An antibody Fv against a DUF1971 domain protein

The surface covered by this antibody is mostly loop, with a short helix and parts of neighboring strands, and it mixes charged and nonpolar side chains. The target is a DUF1971 domain-containing protein from Sphingomonadales. All structures and binding effects here are model predictions, and experiments might show otherwise.

Target sequence: MSDPAALPASAAPYRKIGPFDATTLPSGLRAEHRLKEDVWGKLELLEGSVDFVWDDGRTANRHRLTTGNIQWVTPTTPHHLEVSAPFRLTIEFWK

Starting antibody: VH: DVKLQESGGGLVQPGGSLKLSCAASGFTFSDYYMSWVRQTPEKRLEWVAYIVASGRRTYYPDTVKGRFTISRDNAKNTLYLQMNSLKEDTAMYYCARLDELDYGIGVFDVWGAGTTVTVSS VL: DIQMTQSPSSLSASLGGKVTITCKASQDISKFLAWYQHKPGKGPRLLIHYADTLQPGIPSRFSGSGSGRDYSFSISNLEPEDIATYYCLQYTNGYTFGGGTKLEIK

Computed backbone of the complex, before any changes:
Amino acid sequence: MSDPAALPASAAPYRKIGPFDATTLPSGLRAEHRLKEDVWGKLELLEGSVDFVWDDGRTANRHRLTTGNIQWVTPTTPHHLEVSAPFRLTIEFWK
Amino acid sequence: DVKLQESGGGLVQPGGSLKLSCAASGFTFSDYYMSWVRQTPEKRLEWVAYIVASGRRTYYPDTVKGRFTISRDNAKNTLYLQMNSLKEDTAMYYCARLDELDYGIGVFDVWGAGTTVTVSS
Amino acid sequence: DIQMTQSPSSLSASLGGKVTITCKASQDISKFLAWYQHKPGKGPRLLIHYADTLQPGIPSRFSGSGSGRDYSFSISNLEPEDIATYYCLQYTNGYTFGGGTKLEIK
């Protein structure tokens, strides 16, 4: 489970993308990608499941997200999504 | 000044091979994803490949997958495109920097002036 | 693959006027659409991303809009430096450029 490690107390949401399903999820989110410096992502699973995978070499790098789960994404940290089941999700960006 | 300078273009026979280079300056090359985009004689722009900052992952459209290899040398600030089994590949080839934007999906923000590849038939 | 149909292929307009260019995608691209300006001898210049978000340093007379499959790009108060070819780009599934629109100022 993620927490918003090092999220500044003054940070606020500034953009939301989605909701996405398997048809509309951008391929760039299934490829290794990362956020800019000082940008946090808040990924919320609305329905179903996806796998969230950290690509930074950490151990225990795979997290199955299910309905209601929130995954925070830290700045500059490579990651990707893997899809094996129906889902709907949104991503909100904070700085 | 951010600059990208392509080289290595030329005339090549069908079925041949060619390796393009792109020298980068004016930014921290190892911090950026990089890509190749080409413009056909018909003036269509087509994405060719991109590579993550570390070089560990690469991505291609089906039209070139298995024939083209993108790579980078971060110590030399240089991007490469190895092109094999050339066929309908005549184009101006641009080196382009990817900007991951504020939502982590990259688009091409800085481009070079291009190098021409001609596949004679 | 996602097809992008850009129209018109060329247009001519007066200084100070307004032009509009459209792109239609073969499927929903969820606003993952960019607009580029391309002048001869140079690489393309990114103007707009996410359908309507201007890049830093791009004048507000450039604008974009749209959702789903249908997107528009407009230039108001046309200036001589706006002579160029303009391309849309979808980036929701791979990368597909529109066919381009050549703009002339008369």
């Amino acid at each position: 489970m993620s927490d918003p490690a090092a999220l500044p107390a003054s940070a606020a949401p500034y953009r939301k993308i989605g909701p996405f399903d398997a048809t509309t999820l951008p391929s760039g989110l299934r490829a290794e990608h990362r956020l800019k410096e000082d940008v946090w992502g808040k990924l919320e699973l609305l329905e179903g499941s996806v796998d969230f995978v950290w690509d930074d070499g950490r151990t225990a790098n795979r997290h199955r997200l299910t309905t209601g789960n929130i995954q925070w994404v830290t700045p500059t940290t490579p990651h990707h999504l893997e899809v094996s089941a129906p889902f709907r999700l949104t991503i909100e960006f904070w700085k | 000044d951010v600059k990208l300078q392509e080289s290595g273009g030329g005339l090549v026979q069908p079925g041949g091979s060619l390796k393009l280079s792109c020298a980068a300056s004016g930014f921290t090359f190892s911090d950026y994803y990089m890509s190749w985009v080409r413009q056909t004689p018909e003036k269509r722009l087509e994405w060719v490949a991109y590579i993550v900052a570390s070089g560990r992952r690469t991505y291609y459209p089906d039209t070139v997958k298995g024939r083209f290899t993108i790579s980078r040398d971060n110590a030399k600030n240089t991007l490469y495109l190895q092109m094999n089994s050339l066929k309908e590949d005549t184009a101006m080839y641009y080196c382009a920097r990817l900007d991951e934007l504020d939502y982590g999906i990259g688009v091409f923000d800085v481009w070079g002036a291009g190098t021409t590849v001609t596949v004679s038939s | 693959d996602i097809q992008m149909t850009q129209s018109p292929s060329s247009l001519s307009a007066s200084l100070g006027g307004k032009v509009t260019i459209t792109c239609k995608a073969s499927q929903d691209i969820s606003k993952f659409l960019a607009w580029y300006q391309h002048k001869p001898g140079k690489g393309p210049r990114l103007l707009i991303h996410y359908a309507d978000t201007l890049q830093p340093g791009i004048p507000s007379r450039f604008s974009g809009s749209g959702s789903g499959r249908d997107y528009s790009f407009s230039i108001s108060n046309l200036e001589p430096e706006d002579i160029a070819t303009y391309y849309c780009l979808q980036y929701t599934n791979g990368y597909t450029f529109g066919g381009g629109t050549k703009l002339e100022i008369k």

Numbering is sequential along each chain. Antibody residues are marked heavy or light, and all others belong to the target. Each step is compared with the template, the best design so far.

Problem 1. What does heavy Y33Q/G104T do to the starting design?

Solution. The pair is predicted to be harmful. Heavy Tyr33, in CDR-H1, hydrogen-bonds to the Glu32 backbone and lies against His33 and Arg34, whereas glutamine only grazes this loop. Heavy Thr104, in CDR-H3, finds no lasting partner. Losing the ring is a plausible cause, though neither change is isolated.

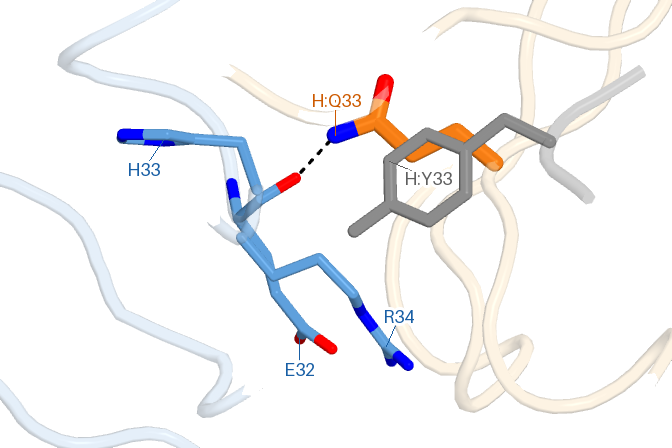
Heavy Y33Q beside Glu32, His33 and Arg34, with the old side chain gray, the new one orange and target residues blue. Dashes in these pictures mark polar contacts in a single prediction; the discussion ignores those that don't recur across predictions.

Problem 2. How does heavy E100P/Y103F, in CDR-H3, fare?

Solution. It is favored by the calculation and becomes the template. Heavy Pro100 trades glutamate's salt bridge with Arg34 for packing against Arg34 and Lys36. Heavy Phe103 keeps tyrosine's contacts with Arg15 and Phe93 and adds Ile17. Proline may stiffen the loop, and dropping the hydroxyl may suit the nonpolar patch, but the credit cannot be divided.

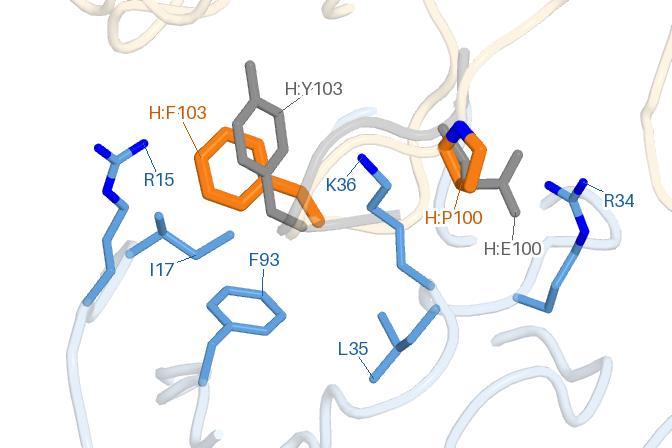
Heavy E100P/Y103F with Arg15, Ile17, Arg34, Leu35, Lys36 and Phe93.

Problem 3. What follows from light N93E, in CDR-L3?

Solution. The change is predicted to be neutral, and the template stays. Asparagine and glutamate both merely brush Ser27, so the added charge apparently has little to act on.

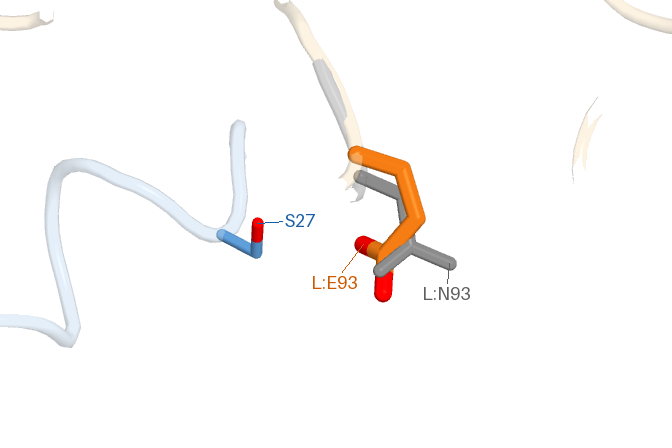
Light N93E near Ser27.

Problem 4. What is the effect of heavy V52H/P100W?

Solution. The calculation strongly disfavors it. In CDR-H2, heavy His52 keeps valine's contact with Glu32 and adds a hydrogen bond. However, heavy Trp100 leaves Arg34 and Lys36 for His33, and heavy Tyr33 loses its packing on His33 and Arg34. The bulky indole may be crowding out the tyrosine.

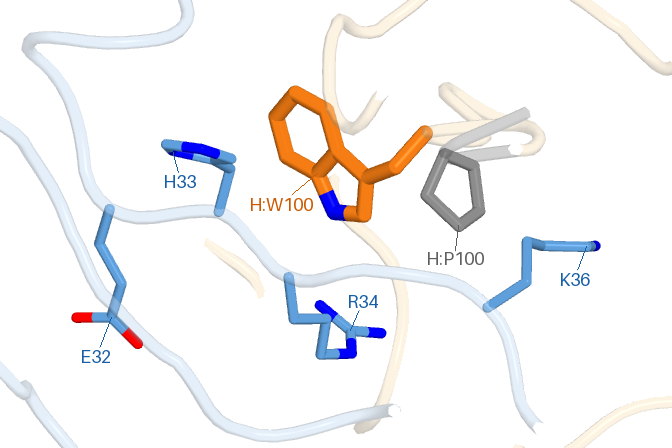
Heavy P100W with Glu32, His33, Arg34 and Lys36.

Problem 5. How does heavy G104Y/light F32L compare with the template?

Solution. It is inferior by the score. Where glycine hardly meets the target, heavy Tyr104 lies against Pro26, Gly28 and Leu29 and bonds to the Gly28 backbone. Meanwhile heavy Ile105 loses Pro26 and Leu29, so the ring seems to displace existing packing. In CDR-L1, the smaller light Leu32 keeps Pro26 but loses Phe20, another possible cost.

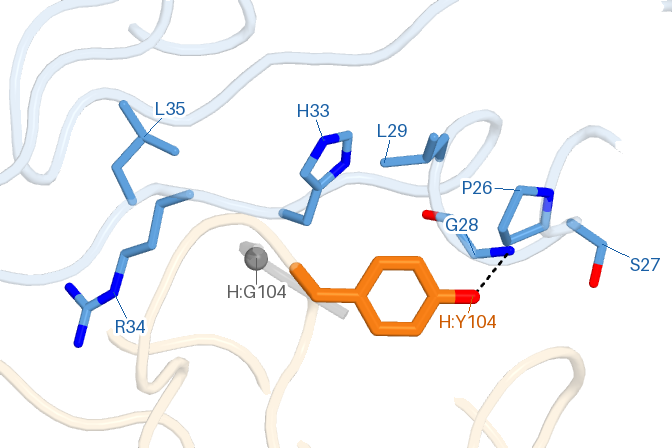
Heavy G104Y with Pro26 through Leu29 and His33 through Leu35.

Problem 6. What does light T92Y do in CDR-L3?

Solution. This single change is predicted to be beneficial and is carried forward. Light Tyr92 retains threonine's backbone-to-backbone hydrogen bond with Ser27. It also rests on Thr24 and Pro26 and bonds to the Thr24 backbone. Aromatic rings sit well against proline, and the longer reach probably explains the gain.

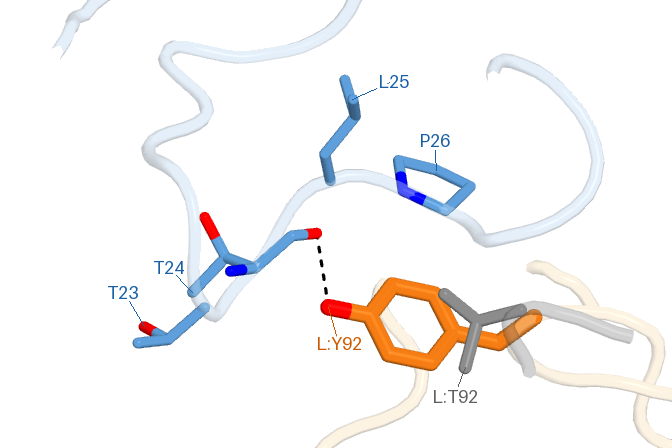
Light T92Y beside Thr23, Thr24, Leu25 and Pro26.

Problem 7. What happens with heavy D31G/light Y92W?

Solution. The pair is predicted to be harmless but brings no gain, so it is set aside. Heavy position 31, in CDR-H1, bonds to Arg34 through its backbone, which glycine can also do. Light Trp92 reproduces tyrosine's contacts with Thr24, Pro26 and Ser27, suggesting that either polar aromatic fits.

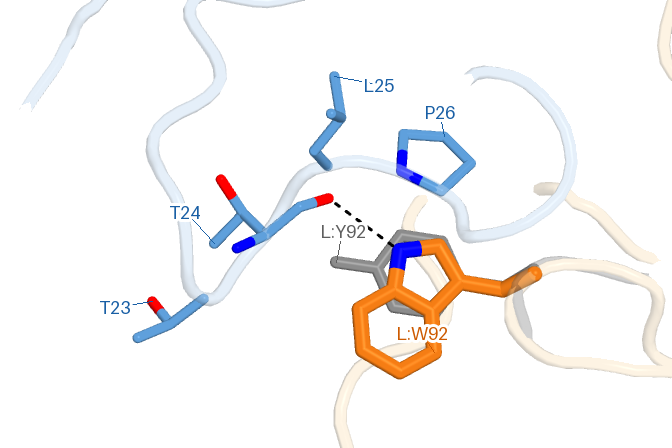
Light Y92W beside Thr23, Thr24, Leu25 and Pro26.

Problem 8. How does heavy D99Y/G104T, in CDR-H3, turn out?

Solution. It is predicted to be neutral, leaving the template unchanged. Heavy Tyr99 gives up aspartate's salt bridge with Lys36, while heavy Thr104 now settles against Gly28 and Leu29. Heavy Leu101 gains a backbone bond to Lys36, and heavy Pro100 loses Arg34. Gains and losses may cancel.

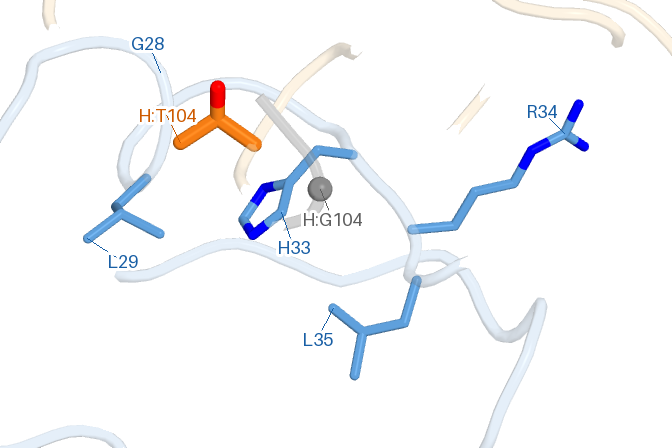
Heavy G104T with Gly28, Leu29, His33, Arg34 and Leu35.

Problem 9. What comes of heavy D102S/F103D, in the same loop?

Solution. The score is about level, and the template is kept. The salt bridge with Arg15 passes from heavy position 102 to heavy Asp103, which still touches Phe93 but loses Ile17. Heavy Ser102 stays against Tyr14 and hydrogen-bonds to its backbone and to Arg15. These polar contacts may offset the missing ring.

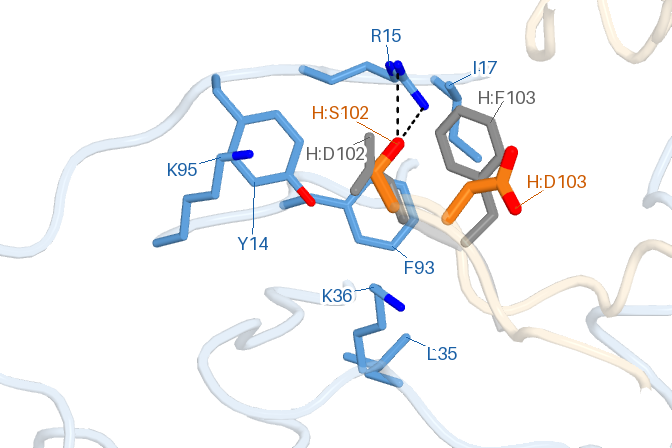
Heavy D102S/F103D with Tyr14, Arg15, Ile17, Leu35, Lys36, Phe93 and Lys95.

Problem 10. What does heavy R57N/Y59T do in CDR-H2?

Solution. It is predicted to be deleterious. Heavy Arg57 forms salt bridges with Glu32 and Asp55, while asparagine only hydrogen-bonds to Glu32. Heavy Tyr59 covers Ala31 and bonds to the Glu32 backbone, and threonine does neither. This acidic patch seems to need reach and positive charge.

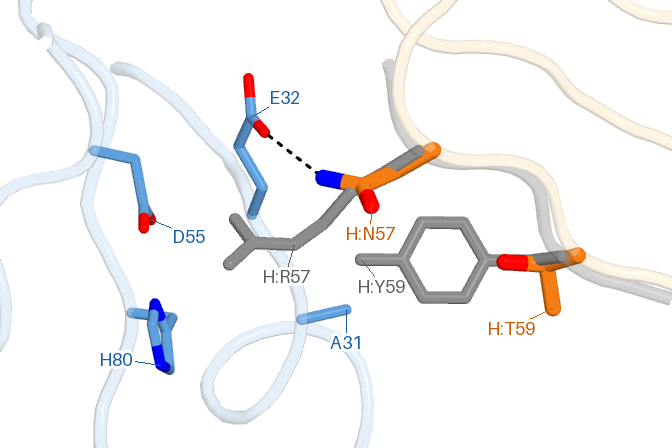
Heavy R57N/Y59T with Ala31, Glu32, Asp55 and His80.

Problem 11. How does heavy L101D/light N93Q fare?

Solution. Superior by the score, it becomes the template. Light Asn93 bonds to Ser27 in the outgoing template, whereas the longer glutamine reaches the Leu25 backbone. Heavy Asp101, like leucine, scarcely meets Lys36, but neighboring heavy Asp102 gains a salt bridge to it. Either change could be responsible, and the gain comes despite heavy Arg56 losing Glu32 and Asp55.

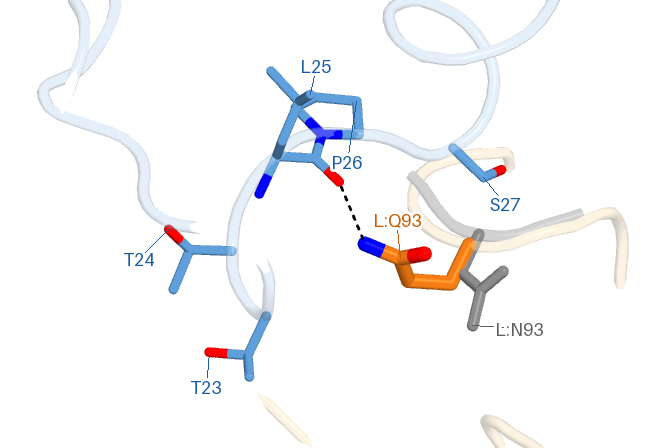
Light N93Q beside Thr23 through Ser27.

Problem 12. What is the effect of heavy P100I/G104S?

Solution. The pair is predicted to be very harmful. Heavy Ile100 extends proline's Arg34 contact to Leu35 and Lys36, and heavy Ser104 bonds to His33 and touches Leu35. These added contacts do not explain the loss. Proline and glycine may support a loop shape that their replacements disturb.

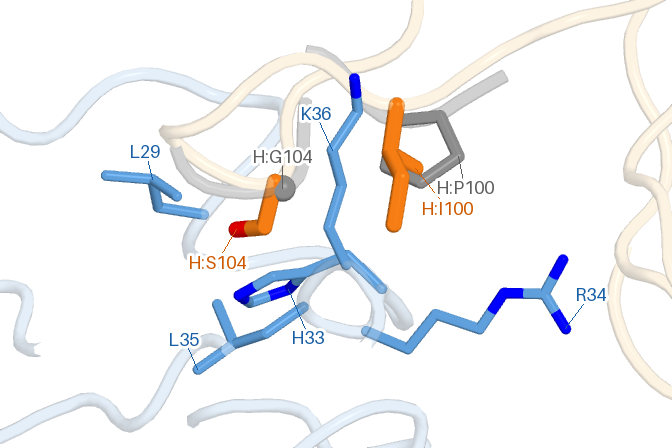
Heavy P100I/G104S with Leu29, His33, Arg34, Leu35 and Lys36.

Problem 13. What does heavy G104V do alone?

Solution. It is strongly disfavored by the calculation. Heavy Val104 gains Leu29 and Phe93, but heavy Ile105 loses Leu29 and heavy Asp102 loses its salt bridge with Lys36. The side chain may force the loop to shift. Size alone is an incomplete explanation, since similarly shaped threonine is tolerated in step 8, alongside heavy D99Y in an earlier template.

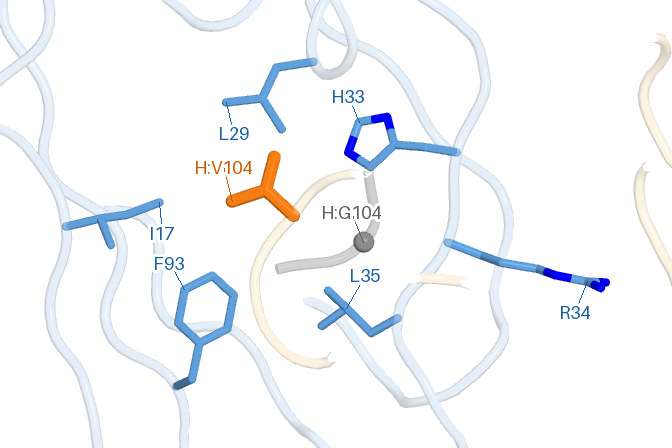
Heavy G104V with Ile17, Leu29, His33, Arg34, Leu35 and Phe93.

Problem 14. How does heavy D101Q/I105V compare?

Solution. It is inferior by the score. Heavy Val105, a carbon shorter than isoleucine, keeps Gly28 and Leu29 but misses Pro26. Heavy Gln101 stays at the fringe, as aspartate does, while the Lys36 salt bridge moves from heavy Asp102 to heavy Asp99. Reduced packing on the helix region is a plausible contributor.

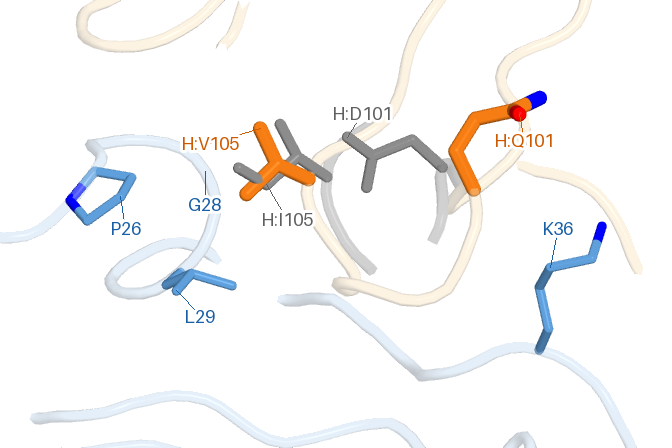
Heavy D101Q/I105V with Pro26, Gly28, Leu29 and Lys36.

Problem 15. What follows from heavy Y50R/R57E, in CDR-H2?

Solution. The prediction is strongly deleterious. Heavy Arg50 bonds to the Glu32 backbone, where tyrosine only skims Ala31. Heavy Glu57, however, forfeits the salt bridges with Glu32 and Asp55 and probably repels these acidic residues.

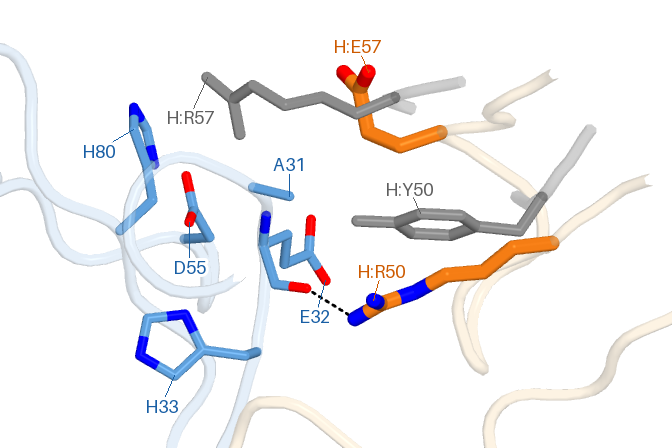
Heavy Y50R/R57E with Ala31, Glu32, His33, Asp55 and His80.

The best design is the template from step 11, carrying heavy E100P/L101D/Y103F and light T92Y/N93Q. It is far superior to the start by the score, and its interface is predicted with confidence.

Final antibody: VH: DVKLQESGGGLVQPGGSLKLSCAASGFTFSDYYMSWVRQTPEKRLEWVAYIVASGRRTYYPDTVKGRFTISRDNAKNTLYLQMNSLKEDTAMYYCARLDPDDFGIGVFDVWGAGTTVTVSS VL: DIQMTQSPSSLSASLGGKVTITCKASQDISKFLAWYQHKPGKGPRLLIHYADTLQPGIPSRFSGSGSGRDYSFSISNLEPEDIATYYCLQYYQGYTFGGGTKLEIK

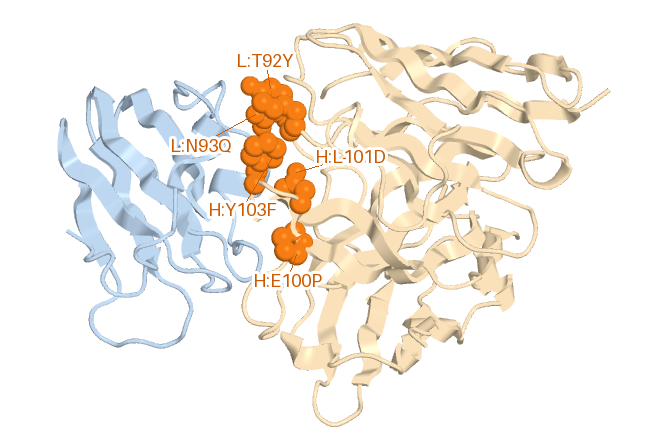
The final complex, with the target pale blue, the antibody pale orange and side chains that differ from the start as orange spheres.

Against this target, the predictions favor a polar aromatic at light 92 over Thr24 and Pro26, with backbone bonds from CDR-L3 to Ser27. They favor tyrosines at heavy 33 and 59 along the Ala31 to Arg34 loop, and arginine at heavy 57 facing Glu32 and Asp55. In CDR-H3, they favor proline at 100, glycine at 104 and isoleucine at 105 against Pro26, Gly28 and Leu29. Phenylalanine at heavy 103 suits Arg15, Ile17 and Phe93, though aspartate is tolerated with serine at heavy 102. Light Gln93 and heavy Asp101 are favored as a pair. Much of this evidence comes from paired changes.

The predictions argue against valine at heavy 104, and against combinations that replace heavy Pro100, shorten the contacting side chains above or put negative charge opposite Glu32 and Asp55. New contacts alone are a poor guide, especially when they displace existing ones.